Researcher: The target is a Roadblock/LC7 domain-containing protein from Hymenobacter: MSAATSQPEKVIQLIKAELPGLRVVAAIDVASGKCLASYCRPRAPAAEWVAEHHATTVRQQQLALQAWPGRPEQLTDMLIPMRRHLHLLRVARKGEWFVYLAVKADELSLALAREVLRMAMKRAGC

The starting antibody Fv, numbered sequentially along its heavy (HC) and light (LC) chains, is: VH: EVQLQQSGPELVKPGASVKVSCKASGYSFGTTYTYWVKQNHGESLEWIAYIIIYSGRAFYNQKFQGKATVTLDKSSSTAFMHLNSLTSEDSAVYYCARTSLFFLFWGQGTLVTVSA VL: QAVVTQESALTTSPGETVTLTCRSSTGAELDRFSINWVQEKPDHLFSGLIGVVDVKAPGVPARFSGSLTGDKAVLTITGAQTEDEAIYFCALRLSKRMVFGGGTKLTVL

Co-folded model of the target and the binder:
């Protein structure tokens, strides 16, 4: 018996459908580093193996932003373009989880990858 | 909104070739794929090919290998499908469709009639 | 080889709720495929209704909704209108290929 698609699963499905060259995509809980949903290609690192490292990166950035004097800001995106791959992550509105993805750089532009990620999360309600 | 305009109807003889164009206009940011589809006389749909817009890499239905060739001209935002060695079985309406942020937008179709 | 099955025809009345289904021949993991719903109106007018999963295309009336349940995709029209009389195709966008269902002819009387 099926249940309604969760927000993390819906984001994964939207990303998987639209990004050529997708290697891995994962929804990750910020606090625990647990992988809530994922997809990876054969020969890509399993999302669970790298999830804690990505969560640590997000938590460190959030701490750095909270330590800044003045008004607080919330982390939204991190964009890490490399020669052969684009790595992106986006934090859900409430800040409790984020989506990370890696995609081949020769299949789409960074701007398009970011917009697909942004819109996938918006359409999933997060 | 993306709008797709296809080239006009073609009436050709067996053995000839035809090149169908599909020009995108309007807002096209977020498009990743262009698909080509054949609508047969019985109104069934067959996928012919698709092309990844950014890289130009194409993938074909095995049935259409050697029959169809798809290409893309990024500067004019126009996709092309070339059909060779036409027979009466190739008479159909041919559509292009583009994805844009999770949706398909369809061209108006191109009627190809192969008649002796 | 994936084969996509749809009802060949359905009849409904204005104001009624009607459900169209789309199933893969394997009977499993349809929720891992990109399913799109496409409407063909008279005069060969194709338009996308539902993109991946349940995402509606811009301008699609609220009465249309999509969902996925295991081995099938579902298109629901809540409060059908006479203008909804059309042929509805589901399309599986797979890695390196695409597969269409046979289409469901919906009559609204």
């Amino acid at each position: 018996m099926s249940a309604a698609t969760s927000q993390p699963e819906k984001v994964i499905q939207l990303i998987k459908a639209e990004l050529p060259g997708l290697r891995v995509v994962a929804a990750i809980d910020v606090a625990s580093g647990k992988c809530l949903a994922s997809y990876c290609r054969p020969r890509a690192p399993a999302a669970e193996w790298v999830a804690e490292h990505h969560a640590t990166t997000v938590r460190q950035q959030q701490l750095a932003l909270q330590a800044w004097p003045g008004r607080p800001e919330q982390l939204t995106d991190m964009l890490i373009p490399m020669r052969r791959h684009l790595h992106l992550l986006r934090v859900a509105r409430k800040g409790e989880w984020f989506v990370y993805l890696a995609v081949k750089a020769d299949e789409l532009s960074l701007a398009l990858a970011r917009e697909v990620l942004r819109m996938a999360m918006k359409r999933a309600g997060c | 909104e993306v709008q797709l305009q296809q080239s006009g109807p073609e009436l050709v003889k067996p053995g000839a070739s035809v090149k169908v164009s599909c020009k995108a206009s309007g807002y096209s940011f977020g498009t990743t794929y262009t698909y080509w589809v054949k609508q047969n006389h019985g109104e069934s749909l067959e996928w012919i090919a698709y092309i990844i817009i950014y890289s130009g890499r194409a993938f074909y239905n095995q049935k259409f290998q050697g029959k169809a060739t798809v290409t893309l001209d990024k500067s004019s935002s126009t996709a092309f499908m070339h059909l060779n060695s036409l027979t009466s079985e190739d008479s159909a309406v041919y559509y292009c469709a583009r994805t844009s942020l999770f949706f398909l937008f369809w061209g108006q179709g191109t009627l190809v009639t192969v008649s002796a | 080889q994936a084969v996509v099955t749809q009802e060949s025809a359905l009849t409904t009345s204005p104001g009624e709720t009607v459900t169209l289904t789309c199933r893969s021949s394997t009977g499993a993991e349809l929720d891992r495929f990109s399913i799109n719903w496409v409407q063909e109106k008279p005069d060969h007018l194709f338009s996308g209704l539902i993109g991946v999963v349940d995402v509606k295309a811009p301008g699609v009336p609220a009465r249309f909704s999509g969902s996925l349940t295991g081995d099938k995709a579902v298109l629901t029209i809540t409060g059908a209108q006479t203008e909804d009389e059309a042929i509805y195709f589901c399309a599986l966008r797979l890695s390196k290929r695409m597969v269409f269902g046979g289409g469901t002819k919906l009559t609204v009387l």

Modeller: Every structure and outcome here comes from prediction, not from measurement.

Researcher: The first round pairs HC Tyr54Arg with HC Arg57Ser in CDR-H2. The tyrosine lies along the target's Asp106–Ser109 loop, and the arginine forms a salt bridge with target Glu107, close to the like-charged Lys104. What happens?

Modeller: The variant ranks far worse than the start, which remains the reference. No reliable binding pose emerges, so contacts cannot explain the drop, and neither mutation can be blamed alone.

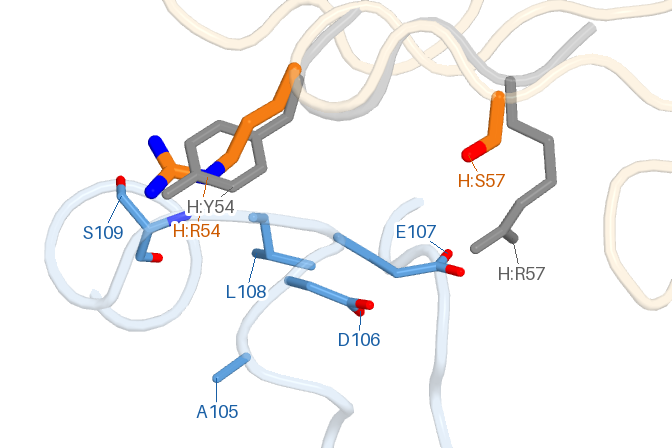
HC Tyr54Arg and Arg57Ser by target Ala105–Ser109, with old side chains gray, new ones orange and target residues blue. The close-ups each come from a single predicted structure, whose polar contacts are dashed; a bond that most other predictions lack is treated as absent in the text.

Researcher: What about HC Ser100Arg with LC Arg32Leu? The CDR-H3 serine has no lasting contact, and the CDR-L1 arginine grazes target Gln13 and Lys16.

Modeller: This pair ranks better and becomes the reference. HC Arg100 just reaches target Glu18, while the LC Leu32 backbone hydrogen-bonds to target Lys16. LC Arg93 trades its salt bridge with Glu18 for a hydrogen bond to the target's Ala17 backbone. Positive charge near Glu18 may help, though the two effects are not separated.

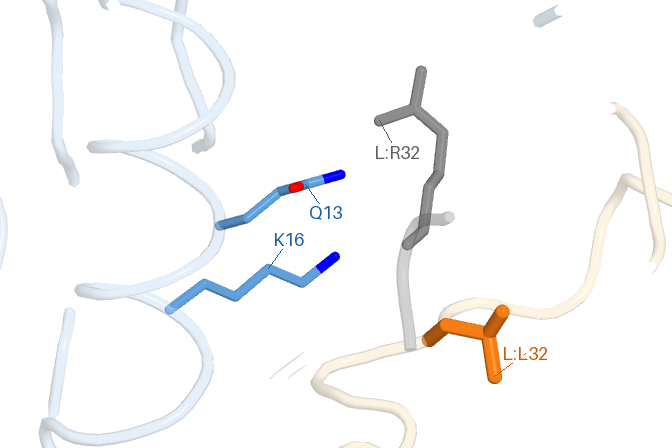
LC Arg32Leu beside target Gln13 and Lys16.

Researcher: Next is HC Tyr33Lys in CDR-H1, where the ring rests against target Glu18 and Pro20.

Modeller: It is predicted to weaken binding. The lysine hydrogen-bonds to the target's Ala17 backbone, and LC Arg93 regains its salt bridge. Those gains apparently cannot replace a broad ring lying against proline.

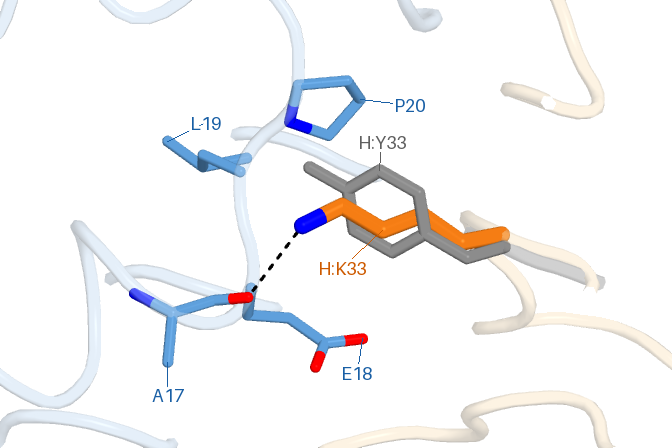
HC Tyr33Lys beside target Ala17–Pro20.

Researcher: Now take HC Thr31Ile, Ile52Trp and Leu101Tyr with LC Phe33Tyr. On the target, the threonine brushes Leu112, the isoleucine meets Pro20 and the phenylalanine meets Lys16. The leucine contacts Val116 and bonds to Glu18 through its own backbone.

Modeller: The combination ranks far worse, and its placement on the target is uncertain. All four side chains grow, so crowding is plausible, but there are no dependable contacts to confirm it.

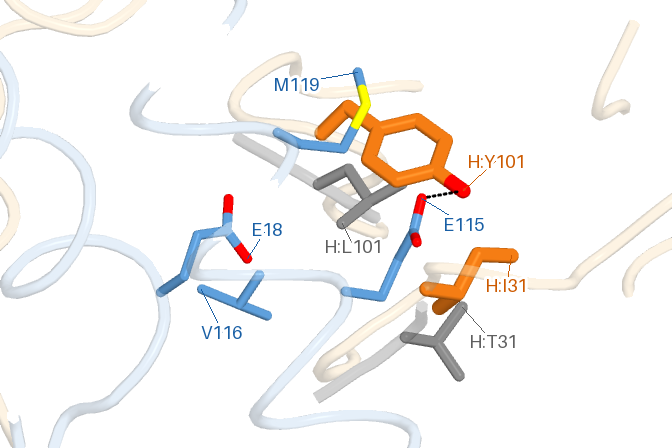
HC Leu101Tyr and Thr31Ile with target Glu18, Glu115, Val116 and Met119.

Researcher: How do HC Tyr54Ala and LC Val52Ile fare? The tyrosine covers target Asp106–Ser109, and the CDR-L2 valine sits against Leu14 and Ala17 on a target helix.

Modeller: They rank worse. The alanine reaches only target Glu107, and the isoleucine meets Leu14 and Arg123. The antibody shifts, making some new contacts but breaking the salt bridge from LC Asp54 to target Lys10. Either reduced loop coverage or added bulk at the helix could be responsible.

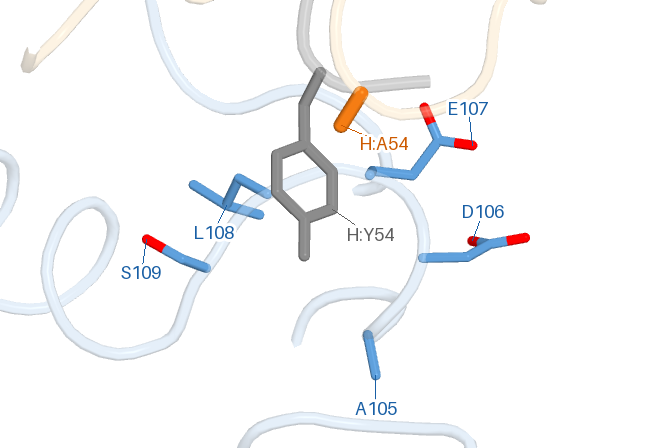
HC Tyr54Ala beside target Ala105–Ser109.

Researcher: And HC Tyr54Asp, at that same loop, with LC Phe33Gln, whose original ring leans on target Lys16?

Modeller: Predicted binding weakens greatly. The aspartate keeps only target Glu107 and Leu108, and the glutamine contacts Lys10. The pose shifts again, with LC Asp54 switching from target Lys10 to Arg123. An acid probably suits this already acidic loop poorly, although the glutamine may contribute.

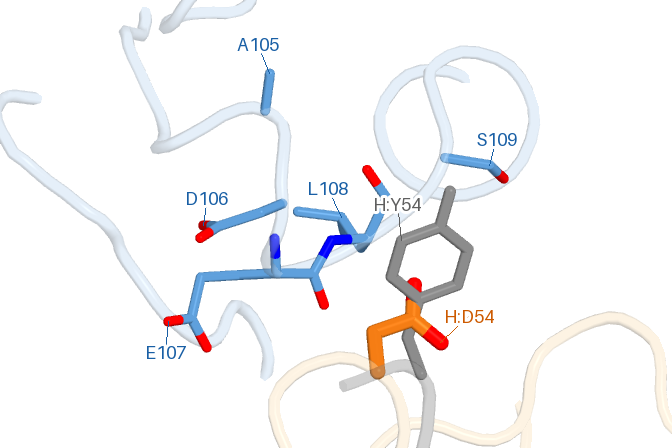
HC Tyr54Asp beside target Ala105–Ser109.

Researcher: What does LC Phe33Ile do alone, replacing that ring on target Lys16?

Modeller: It ranks about the same, so the reference keeps phenylalanine. The isoleucine settles against target Lys10, Gln13 and Leu14, and LC Arg93 recovers its salt bridge to Glu18. An aromatic ring seems unnecessary here.

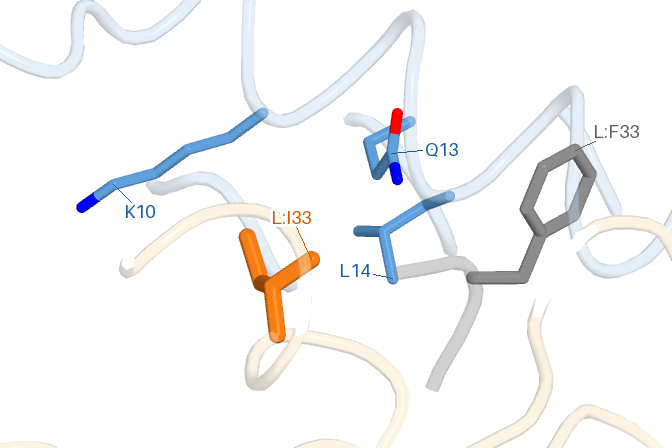
LC Phe33Ile near target Lys10, Gln13 and Leu14, with the old binder overlaid on the new pose.

Researcher: This round combines HC Thr31Ser and Thr99Ser with LC Leu30Glu and Leu32Arg. The threonines skim target Leu112 and Glu18, respectively. LC Leu30 has no stable contact, and the LC Leu32 backbone bonds to target Lys16.

Modeller: Together they rank better, and all four carry forward, restoring the starting LC Arg32. HC Ser99 hydrogen-bonds to target Glu18. The others touch the target lightly: HC Ser31 at Leu112, LC Glu30 at Gln13 and Lys16, and LC Arg32 at Ser2. LC Val53 gains packing against target Lys10 and Gln13, while HC Phe102 and LC Arg93 lose hydrogen bonds. The serine's bond and the helix packing may explain the gain, but no single mutation earns the credit.

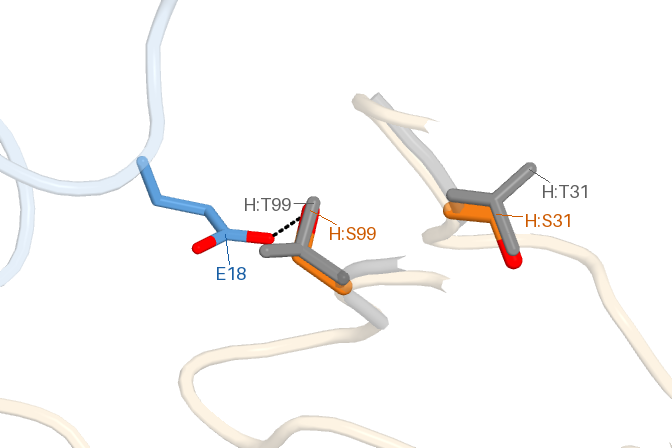
HC Thr99Ser and Thr31Ser with target Glu18.

Researcher: HC Arg100 makes only glancing contact with target Glu18. What follows from HC Arg100Gly?

Modeller: The design ranks worse. Glycine still grazes Glu18, but HC Ser99 loses its hydrogen bond there, and HC Leu101 leaves target Val116. Glycine's flexibility may loosen CDR-H3, so a residue with little direct contact can matter through its neighbours.

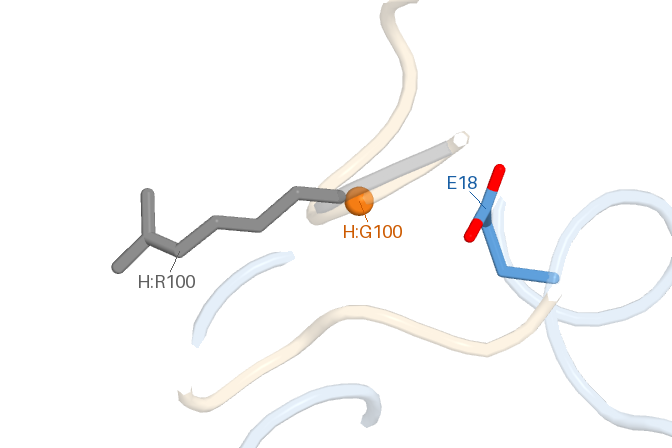
HC Arg100Gly beside target Glu18.

Researcher: Consider HC Ser31Leu, Tyr54Val and Phe102Leu with LC Phe33Leu. The serine brushes target Leu112, the tyrosine covers the acidic loop, and LC Phe33 now meets target Gln13. HC Phe102 lies among target Leu14, Glu18, Val116, Met119, Ala120 and Arg123.

Modeller: That set ranks far worse. HC Leu102 keeps target Leu14 and Glu18, adding a backbone hydrogen bond to the latter, but loses the helix carrying Val116–Arg123. HC Val54 reaches only target Glu107 and Leu108, HC Leu31 still brushes Leu112, and LC Leu33 meets Lys16. Shrinking both HC aromatics is the likely cost, though neither is isolated.

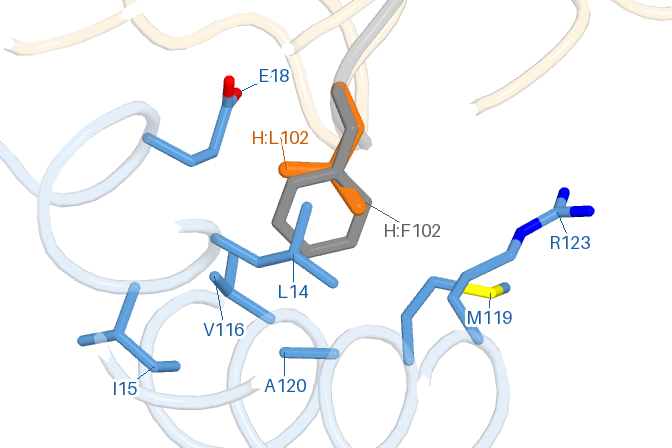
HC Phe102Leu among target Leu14, Glu18, Val116, Met119, Ala120 and Arg123.

Researcher: Its neighbour HC Phe103 rests on target Arg123. How does HC Phe103Val compare?

Modeller: It is predicted to strengthen binding and becomes the reference. Valine has no persistent target contact, but HC Phe102 regains its backbone hydrogen bond to target Glu18. The smaller side chain may let CDR-H3 seat more comfortably.

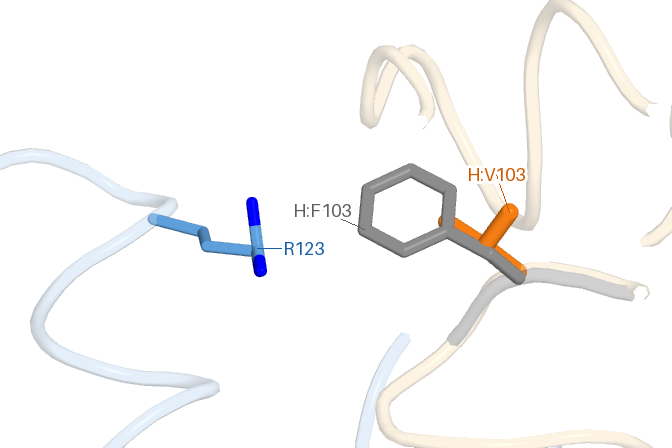
HC Phe103Val beside target Arg123.

Researcher: Then come HC Ser31Gly and Ile52Lys. The serine lightly touches target Leu112, and the isoleucine sits against Pro20.

Modeller: The pair ranks worse. Lysine keeps the Pro20 contact and adds a salt bridge to target Glu107, yet HC Phe29 loses its packing on target Ala111, Leu112 and Glu115. Perhaps glycine unsettles CDR-H1, costing more than the new charge pair returns.

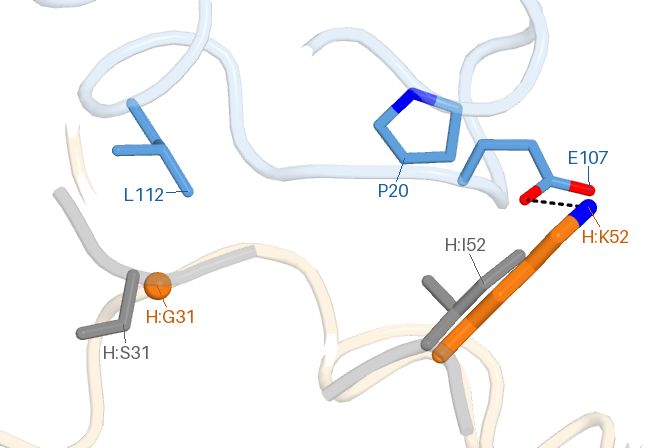
HC Ile52Lys and Ser31Gly with target Pro20, Glu107 and Leu112.

Researcher: What about HC Phe29Ser with HC Tyr54Asn? The original rings cover that Ala111, Leu112 and Glu115 patch and the target's acidic loop, respectively.

Modeller: Binding is predicted to weaken. Serine makes no lasting contact, and asparagine retains only target Glu107 and Leu108. HC Thr32 and Phe102 also lose their hydrogen bonds to target Glu18. The small polar replacements probably leave too much surface uncovered.

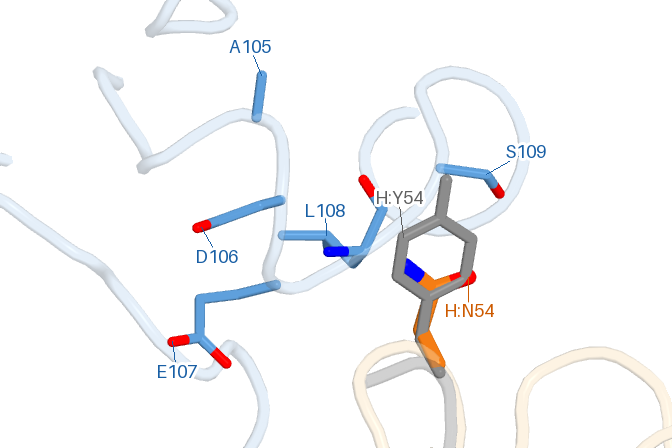
HC Tyr54Asn beside target Ala105–Ser109.

Researcher: Another round joins HC Gly30Phe, Tyr54Gln and Ser99Thr with LC Leu94Ser. The glycine skims target Glu18 and Leu112, the tyrosine spans the acidic loop, and the serine now only grazes Glu18. The CDR-L3 leucine has no regular target partner.

Modeller: This ranks worse. HC Phe30 lands on target Leu112 and Glu115, while HC Phe29 loses that patch. The glutamine covers only Glu107 and Leu108, and contacts at the other two positions are unchanged. One ring seems to displace the other, leaving little to offset the reduced loop coverage.

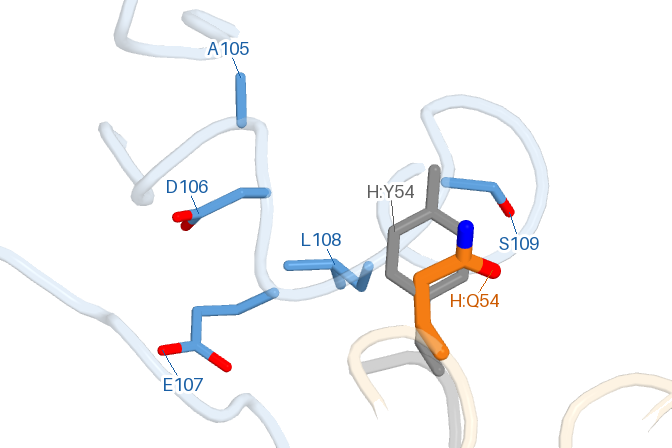
HC Tyr54Gln beside target Ala105–Ser109.

Researcher: And HC Tyr33Glu? In this reference, the tyrosine lies against target Glu18 and Pro20 and hydrogen-bonds to the Glu18 backbone.

Modeller: The mutation ranks worse. Glutamate scarcely reaches Pro20, and LC Val52 loses contact with target Leu14. Repulsion from Glu18 may contribute, but since lysine also ranks worse here, losing the ring is the likelier shared cause.

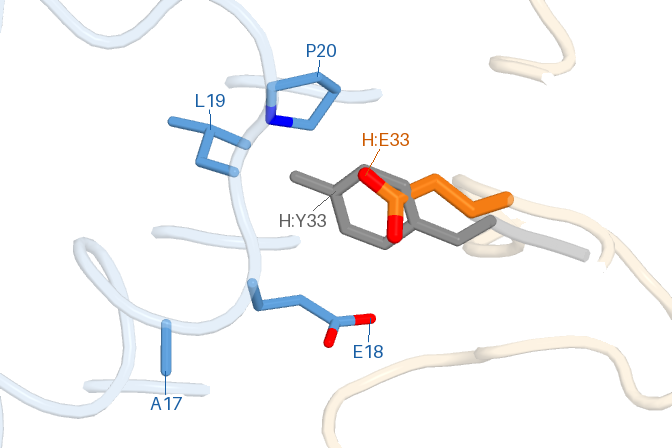
HC Tyr33Glu beside target Ala17–Pro20.

Researcher: Suppose HC Phe29Lys accompanies HC Gly30Phe. The existing ring covers target Ala111, Leu112 and Glu115, and the glycine just touches Glu18 and Leu112.

Modeller: The ranking is essentially unchanged, and the reference stays. Lysine holds no steady contact, but HC Phe30 takes over the whole patch. HC Leu101 gains target Glu115, while HC Thr32 loses its hydrogen bond to Glu18 and HC Phe102 leaves Arg123. Apparently either position can supply the ring.

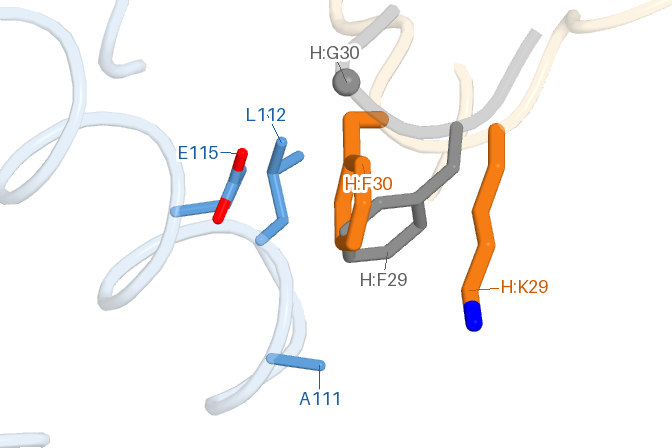
HC Gly30Phe and Phe29Lys with target Ala111, Leu112 and Glu115.

Researcher: Which design ranks best overall?

Modeller: The one carrying HC Thr31Ser, Thr99Ser, Ser100Arg and Phe103Val with LC Leu30Glu. It ranks far better than the start, and its interface is confidently predicted: VH: EVQLQQSGPELVKPGASVKVSCKASGYSFGSTYTYWVKQNHGESLEWIAYIIIYSGRAFYNQKFQGKATVTLDKSSSTAFMHLNSLTSEDSAVYYCARSRLFVLFWGQGTLVTVSA VL: QAVVTQESALTTSPGETVTLTCRSSTGAEEDRFSINWVQEKPDHLFSGLIGVVDVKAPGVPARFSGSLTGDKAVLTITGAQTEDEAIYFCALRLSKRMVFGGGTKLTVL

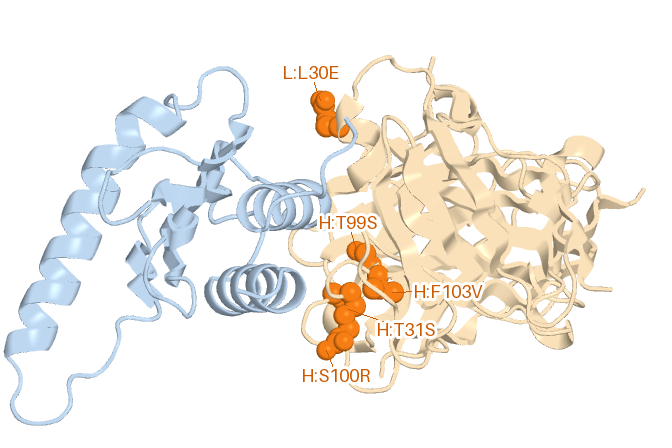
The final complex, with the target pale blue, the binder pale orange and side chains differing from the start as orange spheres.

Researcher: What does this target want from a binder?

Modeller: The predictions favor aromatic rings at four sites: HC Phe102 between the target helices bearing Leu14 and Val116, HC Tyr54 along target Asp106–Ser109, HC Tyr33 against target Glu18 and Pro20, and phenylalanine at HC 29 or 30 over target Leu112. Only the case for HC Tyr33 rests on single mutations.

Around those rings, the favored design offers target Glu18 hydrogen bonds from CDR-H1 and the CDR-H3 backbone, plus a salt bridge from LC Arg93. It also pairs HC Arg57 with target Glu107 and LC Asp54 with target Lys10. Aliphatic packing comes from HC Ile52, HC Leu101 and the CDR-L2 valines.

The predictions prefer valine to phenylalanine at HC 103 and tolerate isoleucine at LC 33. They disfavor charged replacements at HC 33, glycine at HC 100, and combinations that remove one of the four rings without supplying another. An added salt bridge does not ensure a better rank when packing is lost elsewhere.